Antibody changes against a Sulfolobus oxidized purine nucleoside triphosphate hydrolase

The target is oxidized purine nucleoside triphosphate hydrolase from Sulfolobus, possibly one domain of it: MYTCITLVLNKDKILMIYKKRGLGRGLFSFPGGKVEHGENGKECAIRELKEETMLIAKEVECAGKILFKVDGEDAETMEVYIVRKFEGIPMETDEAIPIWVNIDEIPYDKMWEDDKHWVPLVIEGRKIECEFYFSNNWEKFDGGSCIFK

The starting antibody Fv, numbered sequentially along each chain (H: for heavy, L: for light, no prefix for the target), is: VH: DVQLQESGPSLVKPSQTLSLTCSVTGDSISEGGWSWIRKFPGNRLEYMGYVKARGSPYYNPSLKSRISITRDTSKNQYYLDLNSVTTEDTATYYCANLLSDYWGQGTLVTVSA VL: DIVLTQSPATLSVTPGNSVSLSCRASQSVQEFLHWYQQKSHESPRLLIKAASSRNSGIPSRFSGSGSGTDFTLSINSVETEDFGMYFCQQFKSSPDTFGGGTKLEIK

In silico complex, binder last:
Amino acid sequence: MYTCITLVLNKDKILMIYKKRGLGRGLFSFPGGKVEHGENGKECAIRELKEETMLIAKEVECAGKILFKVDGEDAETMEVYIVRKFEGIPMETDEAIPIWVNIDEIPYDKMWEDDKHWVPLVIEGRKIECEFYFSNNWEKFDGGSCIFK
Amino acid sequence: DVQLQESGPSLVKPSQTLSLTCSVTGDSISEGGWSWIRKFPGNRLEYMGYVKARGSPYYNPSLKSRISITRDTSKNQYYLDLNSVTTEDTATYYCANLLSDYWGQGTLVTVSA
Amino acid sequence: DIVLTQSPATLSVTPGNSVSLSCRASQSVQEFLHWYQQKSHESPRLLIKAASSRNSGIPSRFSGSGSGTDFTLSINSVETEDFGMYFCQQFKSSPDTFGGGTKLEIK
Repeated sequence: MYTCITLVLNKDKILMIYKKRGLGRGLFSFPGGKVEHGENGKECAIRELKEETMLIAKEVECAGKILFKVDGEDAETMEVYIVRKFEGIPMETDEAIPIWVNIDEIPYDKMWEDDKHWVPLVIEGRKIECEFYFSNNWEKFDGGSCIFK
Repeated sequence: DVQLQESGPSLVKPSQTLSLTCSVTGDSISEGGWSWIRKFPGNRLEYMGYVKARGSPYYNPSLKSRISITRDTSKNQYYLDLNSVTTEDTATYYCANLLSDYWGQGTLVTVSA
Repeated sequence: DIVLTQSPATLSVTPGNSVSLSCRASQSVQEFLHWYQQKSHESPRLLIKAASSRNSGIPSRFSGSGSGTDFTLSINSVETEDFGMYFCQQFKSSPDTFGGGTKLEIK
């Protein structure tokens, strides 16, 4: 499965979403979702950002990728994007409540467990390649690592 | 329609384990976050912990050595175990999915000798 | 843990008047604060999400404002069904914490 995720940066703030539906509902995350048939990861990032927050990305930069393995098997490859230029004001949608968060106050303990290992690197401007491991059908986080530049 | 229903004992002796079940209908517990919250006499609310679709359960640090939250997706139920209870654990216990605003009716559990 | 202090503890009001309920956090929670209502013998009901976003089905007489450490729930023209307990909850930092509540009662 291929997915995209987008970190929208504006000065000292990052755009997060508090998910209302789906797998991660009740957690803080970033705009993103499944790559659809006929689109690439960048197109996914632009589409998902608009669908979840109403923002229109103007410039999109690839920041790397993350491989998730579940019970020893490849389960998801997530492409990570940065957006620094965009149009609009984030608005609540059926999918999410968007919230600007100070970068030094990101609520990692309210997020997926892997996020604290890669999000700071991307915010610093690094391009990452990470692997993270889960067991018991995603229910247990088993760690991972990142290579970064 | 989504319904949550707590079940379990209404009276527990000190030092025993308090065990509660939340039965969920109309939604799947394999998605989202499913919580236990308690309300003490005097209207103080405490967030005890939750299970989520991915990653380890979250437990309030004040309860970490005593609490376990588990689930059985085949029964669409999730559970609270609170070990070594004292009279200070007397409260109304709720199961909830807070973001979706789904709550059980609450069950009063009294810890008394 | 982030302590949420609600004031007043009890607020007596005549129906038709407007009120404001205060919630103060011991440290910044930004906009990560919910407001709940709990009537006697009922489960809590989510009123306001993320400081200011009214939940679906909540009457427009309810509104939330504030950010950081100081938050306000306003009820314009209180109705008889509004009497009960009101709680704030922060979800910025684990563990989630609740305020001690404000009891809104008929004057």

Every structure and outcome here is computed rather than measured, with shifts in binding reflecting how a structure prediction model scores each mutant's interface.

1. The mutant H:G32S/H:G55N/H:L99Q/L:S94N is predicted to weaken binding relative to the starting design, our reference. The model cannot place it reliably, so we have only the old contacts to go on. H:G32 grazes G22, L23 and R25, H:G55 shares a backbone hydrogen bond with W138, and L:S94 hydrogen-bonds to D109. H:L99 rests against Y18, K20 and G26, where a polar glutamine may fit less well. Enlarging the glycines could also crowd their loops.

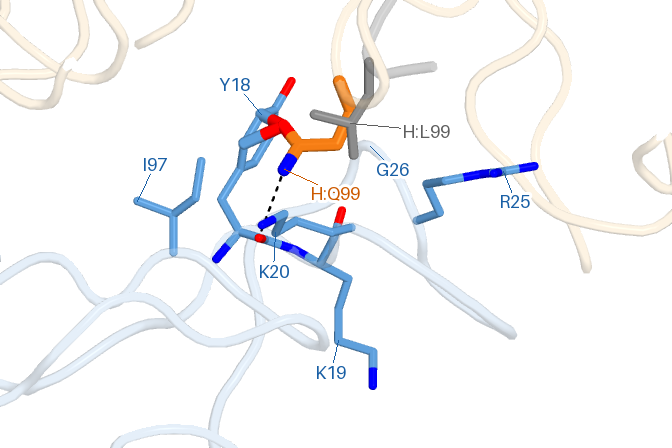
H:L99Q near Y18, K20 and G26, with the old side chain gray, the new one orange and target residues blue. Here and below, any dashes link polar atoms that lie close in one sampled model; the text goes by what most predictions agree on, which may be fewer bonds.

2. With H:A53P/H:S56T, the predicted effect is strongly negative, and the mutant's position on the target is uncertain. In the reference, H:A53 lies against L23, while H:S56 makes backbone-mediated hydrogen bonds with E113 and E139. Proline restricts the backbone and threonine adds a branch, so the pair may disturb CDR-H2 in this setting.

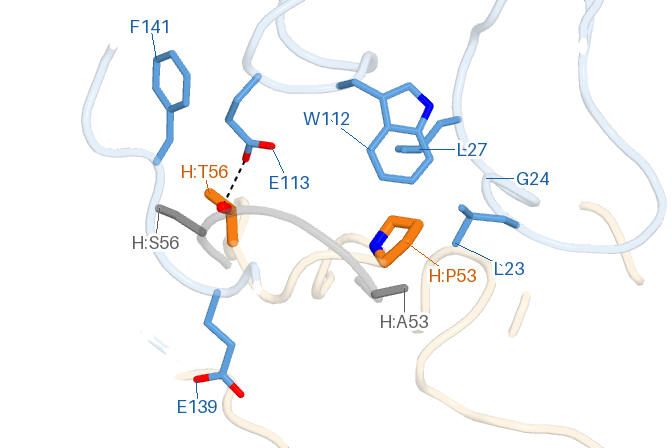
H:A53P/H:S56T, with L23, W112, E113 and E139.

3. L:Q30N/L:D96F is far less likely to bind, by the model, which finds no dependable arrangement for it. L:Q30 in CDR-L1 hydrogen-bonds to the backbone of W100, and the shorter asparagine may not reach. L:D96 in CDR-L3 forms a salt bridge with K110, which phenylalanine cannot supply. Either loss could matter.

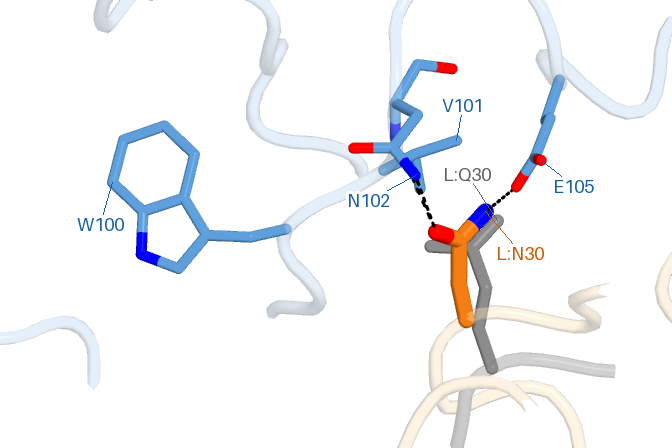
L:Q30N beside W100, V101, N102 and E105.

4. H:D27N/H:R54G/H:S100D/L:D96I is much inferior by the score. Its placement is unresolved, but the changes remove the charges behind the salt bridges from H:D27 to R25, H:R54 to E76 and L:D96 to K110. Glycine also gives up the arginine's contact with L23, W112 and W138. H:S100 only brushes R25, so the lost charges and bulk seem the likelier cause.

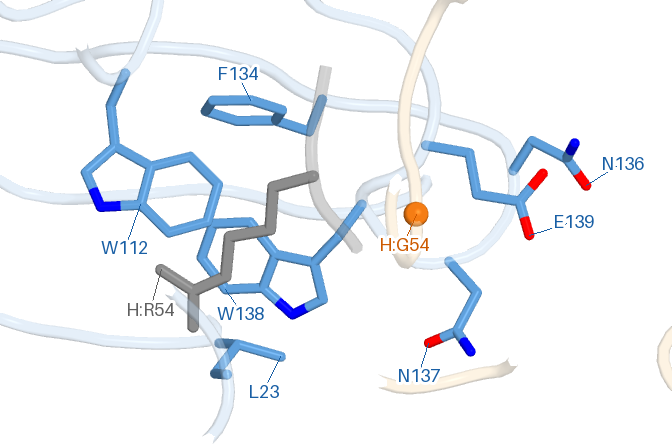
H:R54G laid onto the earlier design's pose, near L23, W112 and W138.

5. H:G33A/L:Q30Y/L:K92L is predicted to strengthen binding and becomes the reference. In CDR-H1, H:A33 turns a glancing contact with R25 into a backbone hydrogen bond. L:Y30 trades the bond to W100 for contact with I99 and V101 and a hydrogen bond to E105. L:L92 gives up the lysine's bond to the E105 backbone and settles against F28 and P107. Covering these hydrophobic residues plausibly helps, even as L:S94 loses its bonds to D109, though no single change can take the credit.

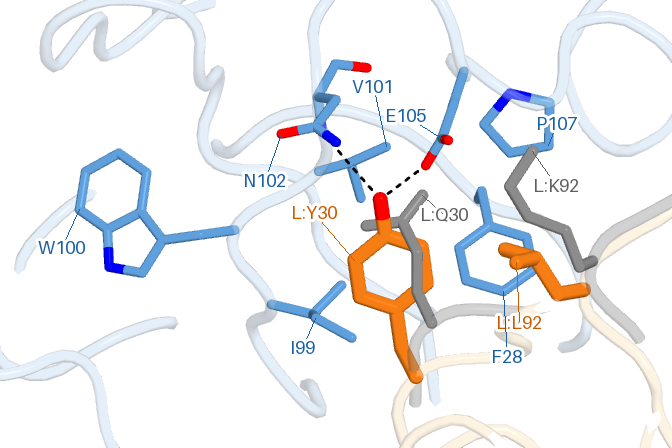
L:Q30Y/L:K92L, with F28, I99, V101, E105 and P107.

6. The predicted effect of H:S30K/L:F91L/L:L92P is sharply negative. Position H:30 only skims L23, before and after. L:L91 still meets Y18 and F28 and adds a backbone hydrogen bond to K110, but L:P92 hardly reaches F28 and P107. Elsewhere, H:K52 loses W112 and H:L99 loses K20. Smaller side chains and a proline's backbone constraint may leave CDR-L3 fitting this hydrophobic patch poorly.

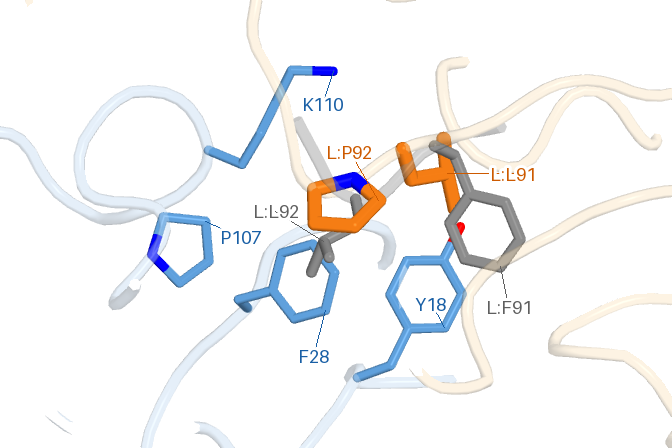
L:F91L/L:L92P against Y18, F28, P107 and K110.

7. For H:D27Q/H:R54L, the model expects much weaker binding and offers no trustworthy complex. Both changes neutralize salt-bridging residues, H:D27 opposite R25 and H:R54 opposite E76. Leucine could in principle meet L23, W112 and W138, but it lacks arginine's reach and charge. As in mutant 4, these two positions change together, so their effects cannot be separated.

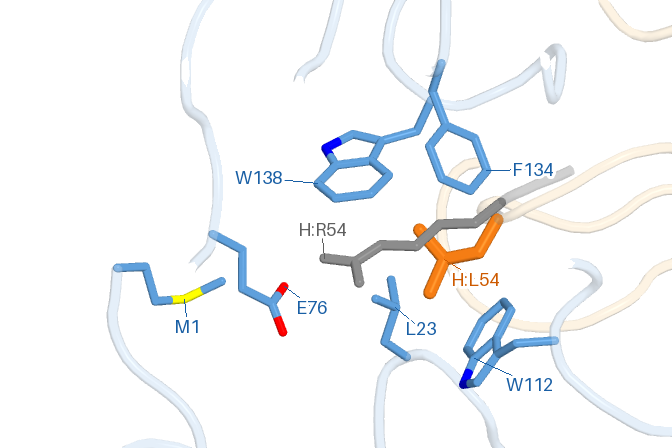
H:R54L laid onto the earlier design's pose, near L23, E76, W112 and W138.

8. H:Y50K/L:F32M/L:D96E scores far below the reference, again without a reliable placement. H:Y50 in CDR-H2 lies against L27 and hydrogen-bonds to the D109 backbone, while L:F32 in CDR-L1 contacts Y18, F28 and I99. Methionine stays hydrophobic, and glutamate retains the charge facing K110. Putting a lysine beside L27 is the harshest change chemically, which makes it the leading suspect.

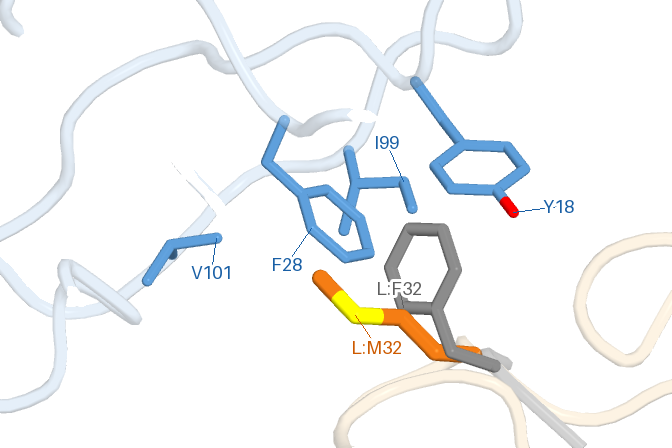
L:F32M among Y18, F28, I99 and V101.

9. H:A53P/L:F32M is more likely to bind, by the model, and takes over as the reference. H:P53 keeps L23 and adds W112, offering its ring to the tryptophan. L:M32 holds F28 and I99 but releases Y18. Nearby, H:K52 exchanges its W112 contact for a hydrogen bond to the M111 backbone, and H:E31 gains a backbone bond with G24. Both changes appeared earlier in losing mutants, so their value seems to depend on what accompanies them.

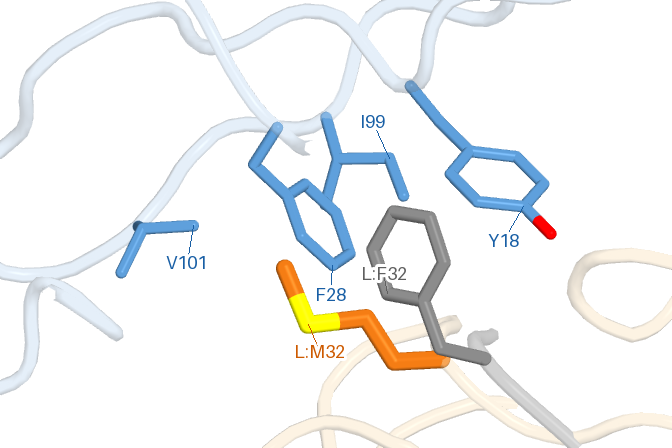
L:F32M, with Y18, F28, I99 and V101.

10. H:E31I/L:S53N/L:F91L/L:S94G is predicted to weaken binding greatly. H:I31 keeps the backbone bond with G24 and touches G22, but removes an acid near R25. L:N53 in CDR-L2 meets E92 without the serine's hydrogen bond. L:L91 loses F28, and L:G94 exchanges a bond to D109 for a backbone bond to K110. The H:S56 bond to E113 and the L:H34 bond to Y18 also disappear. These scattered losses may add up.

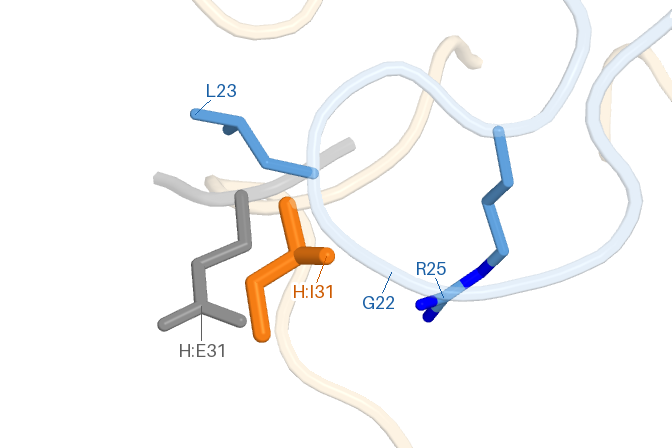
H:E31I next to G22, L23 and R25.

11. By the score, H:E31D/H:P53A/H:S56K is far inferior. The shorter H:D31 touches G22 and L23 but loses the backbone bond with G24. H:A53 retains L23 and W112, and H:K56 keeps the backbone bond to E113 and lies against it, without forming a salt bridge. H:K52 loses its bond to M111, while H:G32 and H:A33 gain backbone bonds with L23 and R25. This mixed exchange does not explain so large a drop.

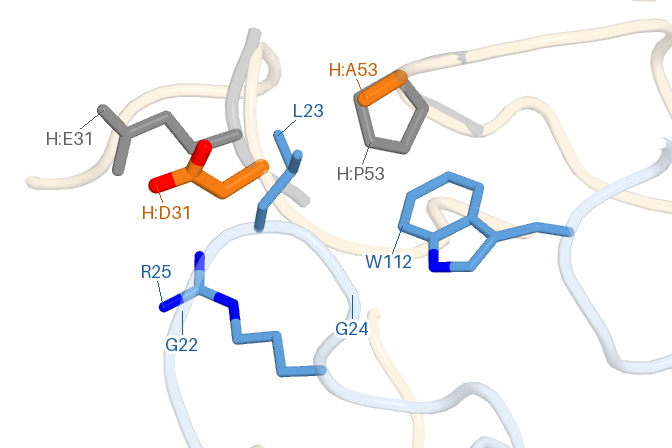
H:E31D/H:P53A, with G22, L23, G24, R25 and W112.

12. For H:S56T/H:L98M/H:S100G/L:D96E, the predicted effect is positive, making it the new reference. H:T56 bonds to E113 through its side chain, where serine used its backbone. In CDR-H3, H:M98 stays against G26 and adds a backbone hydrogen bond to Y18, although L:H34 loses that tyrosine. Position H:100 has no lasting contact either way, and L:E96 preserves the K110 salt bridge. H:E31 and H:A33 gain backbone bonds with R25, so a better seating of the heavy chain may account for the improvement.

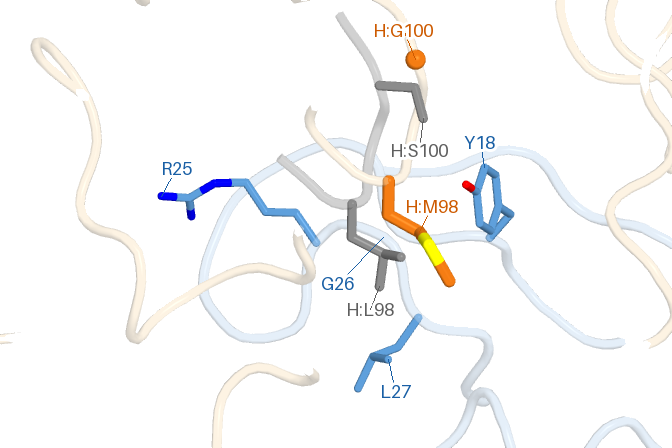
H:L98M/H:S100G near Y18, R25, G26 and L27.

13. H:A33L/H:R54N/H:Y58F/L:E31L is much less likely to bind, by the model. H:R54 in the reference lies against W112, F134 and W138 and forms salt bridges with E113 and D114. Asparagine manages only a hydrogen bond to E113 and contact with E139, probably a costly trade. The bulkier H:L33 reaches G26 and L27 but forfeits the backbone bond with R25. More peripherally, H:F58 loses a faint contact with D109, and L:L31 settles on I99.

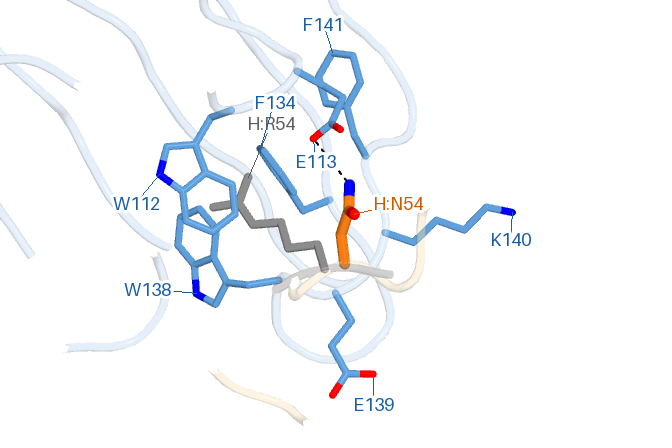
H:R54N, with W112, E113, F134, W138 and E139.

14. H:R54F/L:Y30F is predicted to weaken binding, so the reference stays. H:F54 contacts L27, M111, W112 and E139, but leaves F134 and W138 and cannot form the salt bridges. L:F30 remains against N102 and E105 but loses V101 and, lacking the hydroxyl, the hydrogen bonds to E105 and the N102 backbone. Both positions appear to need a polar tip as well as bulk.

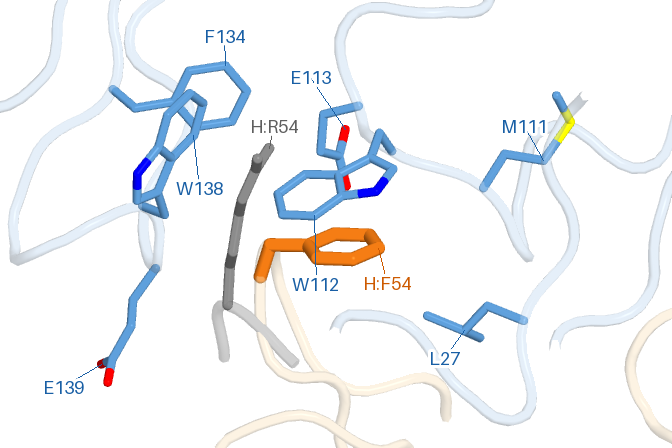
H:R54F among L27, M111, W112, E113 and E139.

The best design is mutant 12, with a confidently modelled interface and a far higher predicted likelihood of binding than the start. It carries H:G33A/H:A53P/H:S56T/H:L98M/H:S100G/L:Q30Y/L:F32M/L:K92L/L:D96E.

Its sequence is: VH: DVQLQESGPSLVKPSQTLSLTCSVTGDSISEGAWSWIRKFPGNRLEYMGYVKPRGTPYYNPSLKSRISITRDTSKNQYYLDLNSVTTEDTATYYCANMLGDYWGQGTLVTVSA VL: DIVLTQSPATLSVTPGNSVSLSCRASQSVYEMLHWYQQKSHESPRLLIKAASSRNSGIPSRFSGSGSGTDFTLSINSVETEDFGMYFCQQFLSSPETFGGGTKLEIK

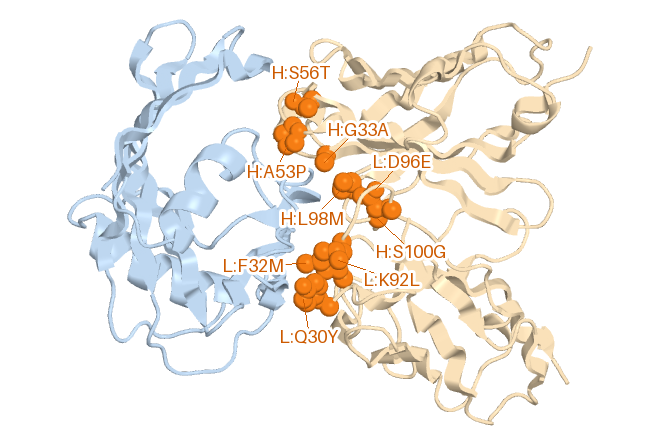
The whole final complex, with the target pale blue, the binder pale orange and side chains that differ from the start as orange spheres.

What does this target want from a binder? Since changes always come in groups, the answer for any one position is an inference. On the heavy chain, the predictions favor arginine at H:54, long enough to lie along W112, F134 and W138 and charged to meet E113 and D114. Around it, they favor tyrosine at H:50 and lysine at H:52 for bonds to the target backbone, proline at H:53 against L27 and W112, and threonine at H:56 for E113. R25 is best met by the acids H:D27 and H:E31 and the backbone of a small H:A33, while hydrophobic H:M98 and H:L99 cover G26 and Y18.

On the light chain, the predictions favor hydrophobic side chains over Y18, F28 and I99, supplied by L:F91 and L:M32, and a tyrosine at L:30 that both covers V101 and bonds to E105. Leucine at L:92 belongs to an improving mutant, though its contacts do not persist in the final model. Polar partners complete the interface, with serines at L:53 and L:94 for E92 and D109, and an acid at L:96 for K110.

The predictions argue against removing the charges at H:27, H:54 and L:96, putting lysine at H:50, enlarging H:A33, or shrinking L:F91. They also caution against discarding a change after one loss, since H:A53P, H:S56T, L:F32M and L:D96E all appear in poorly scoring mutants before ending up in the best design.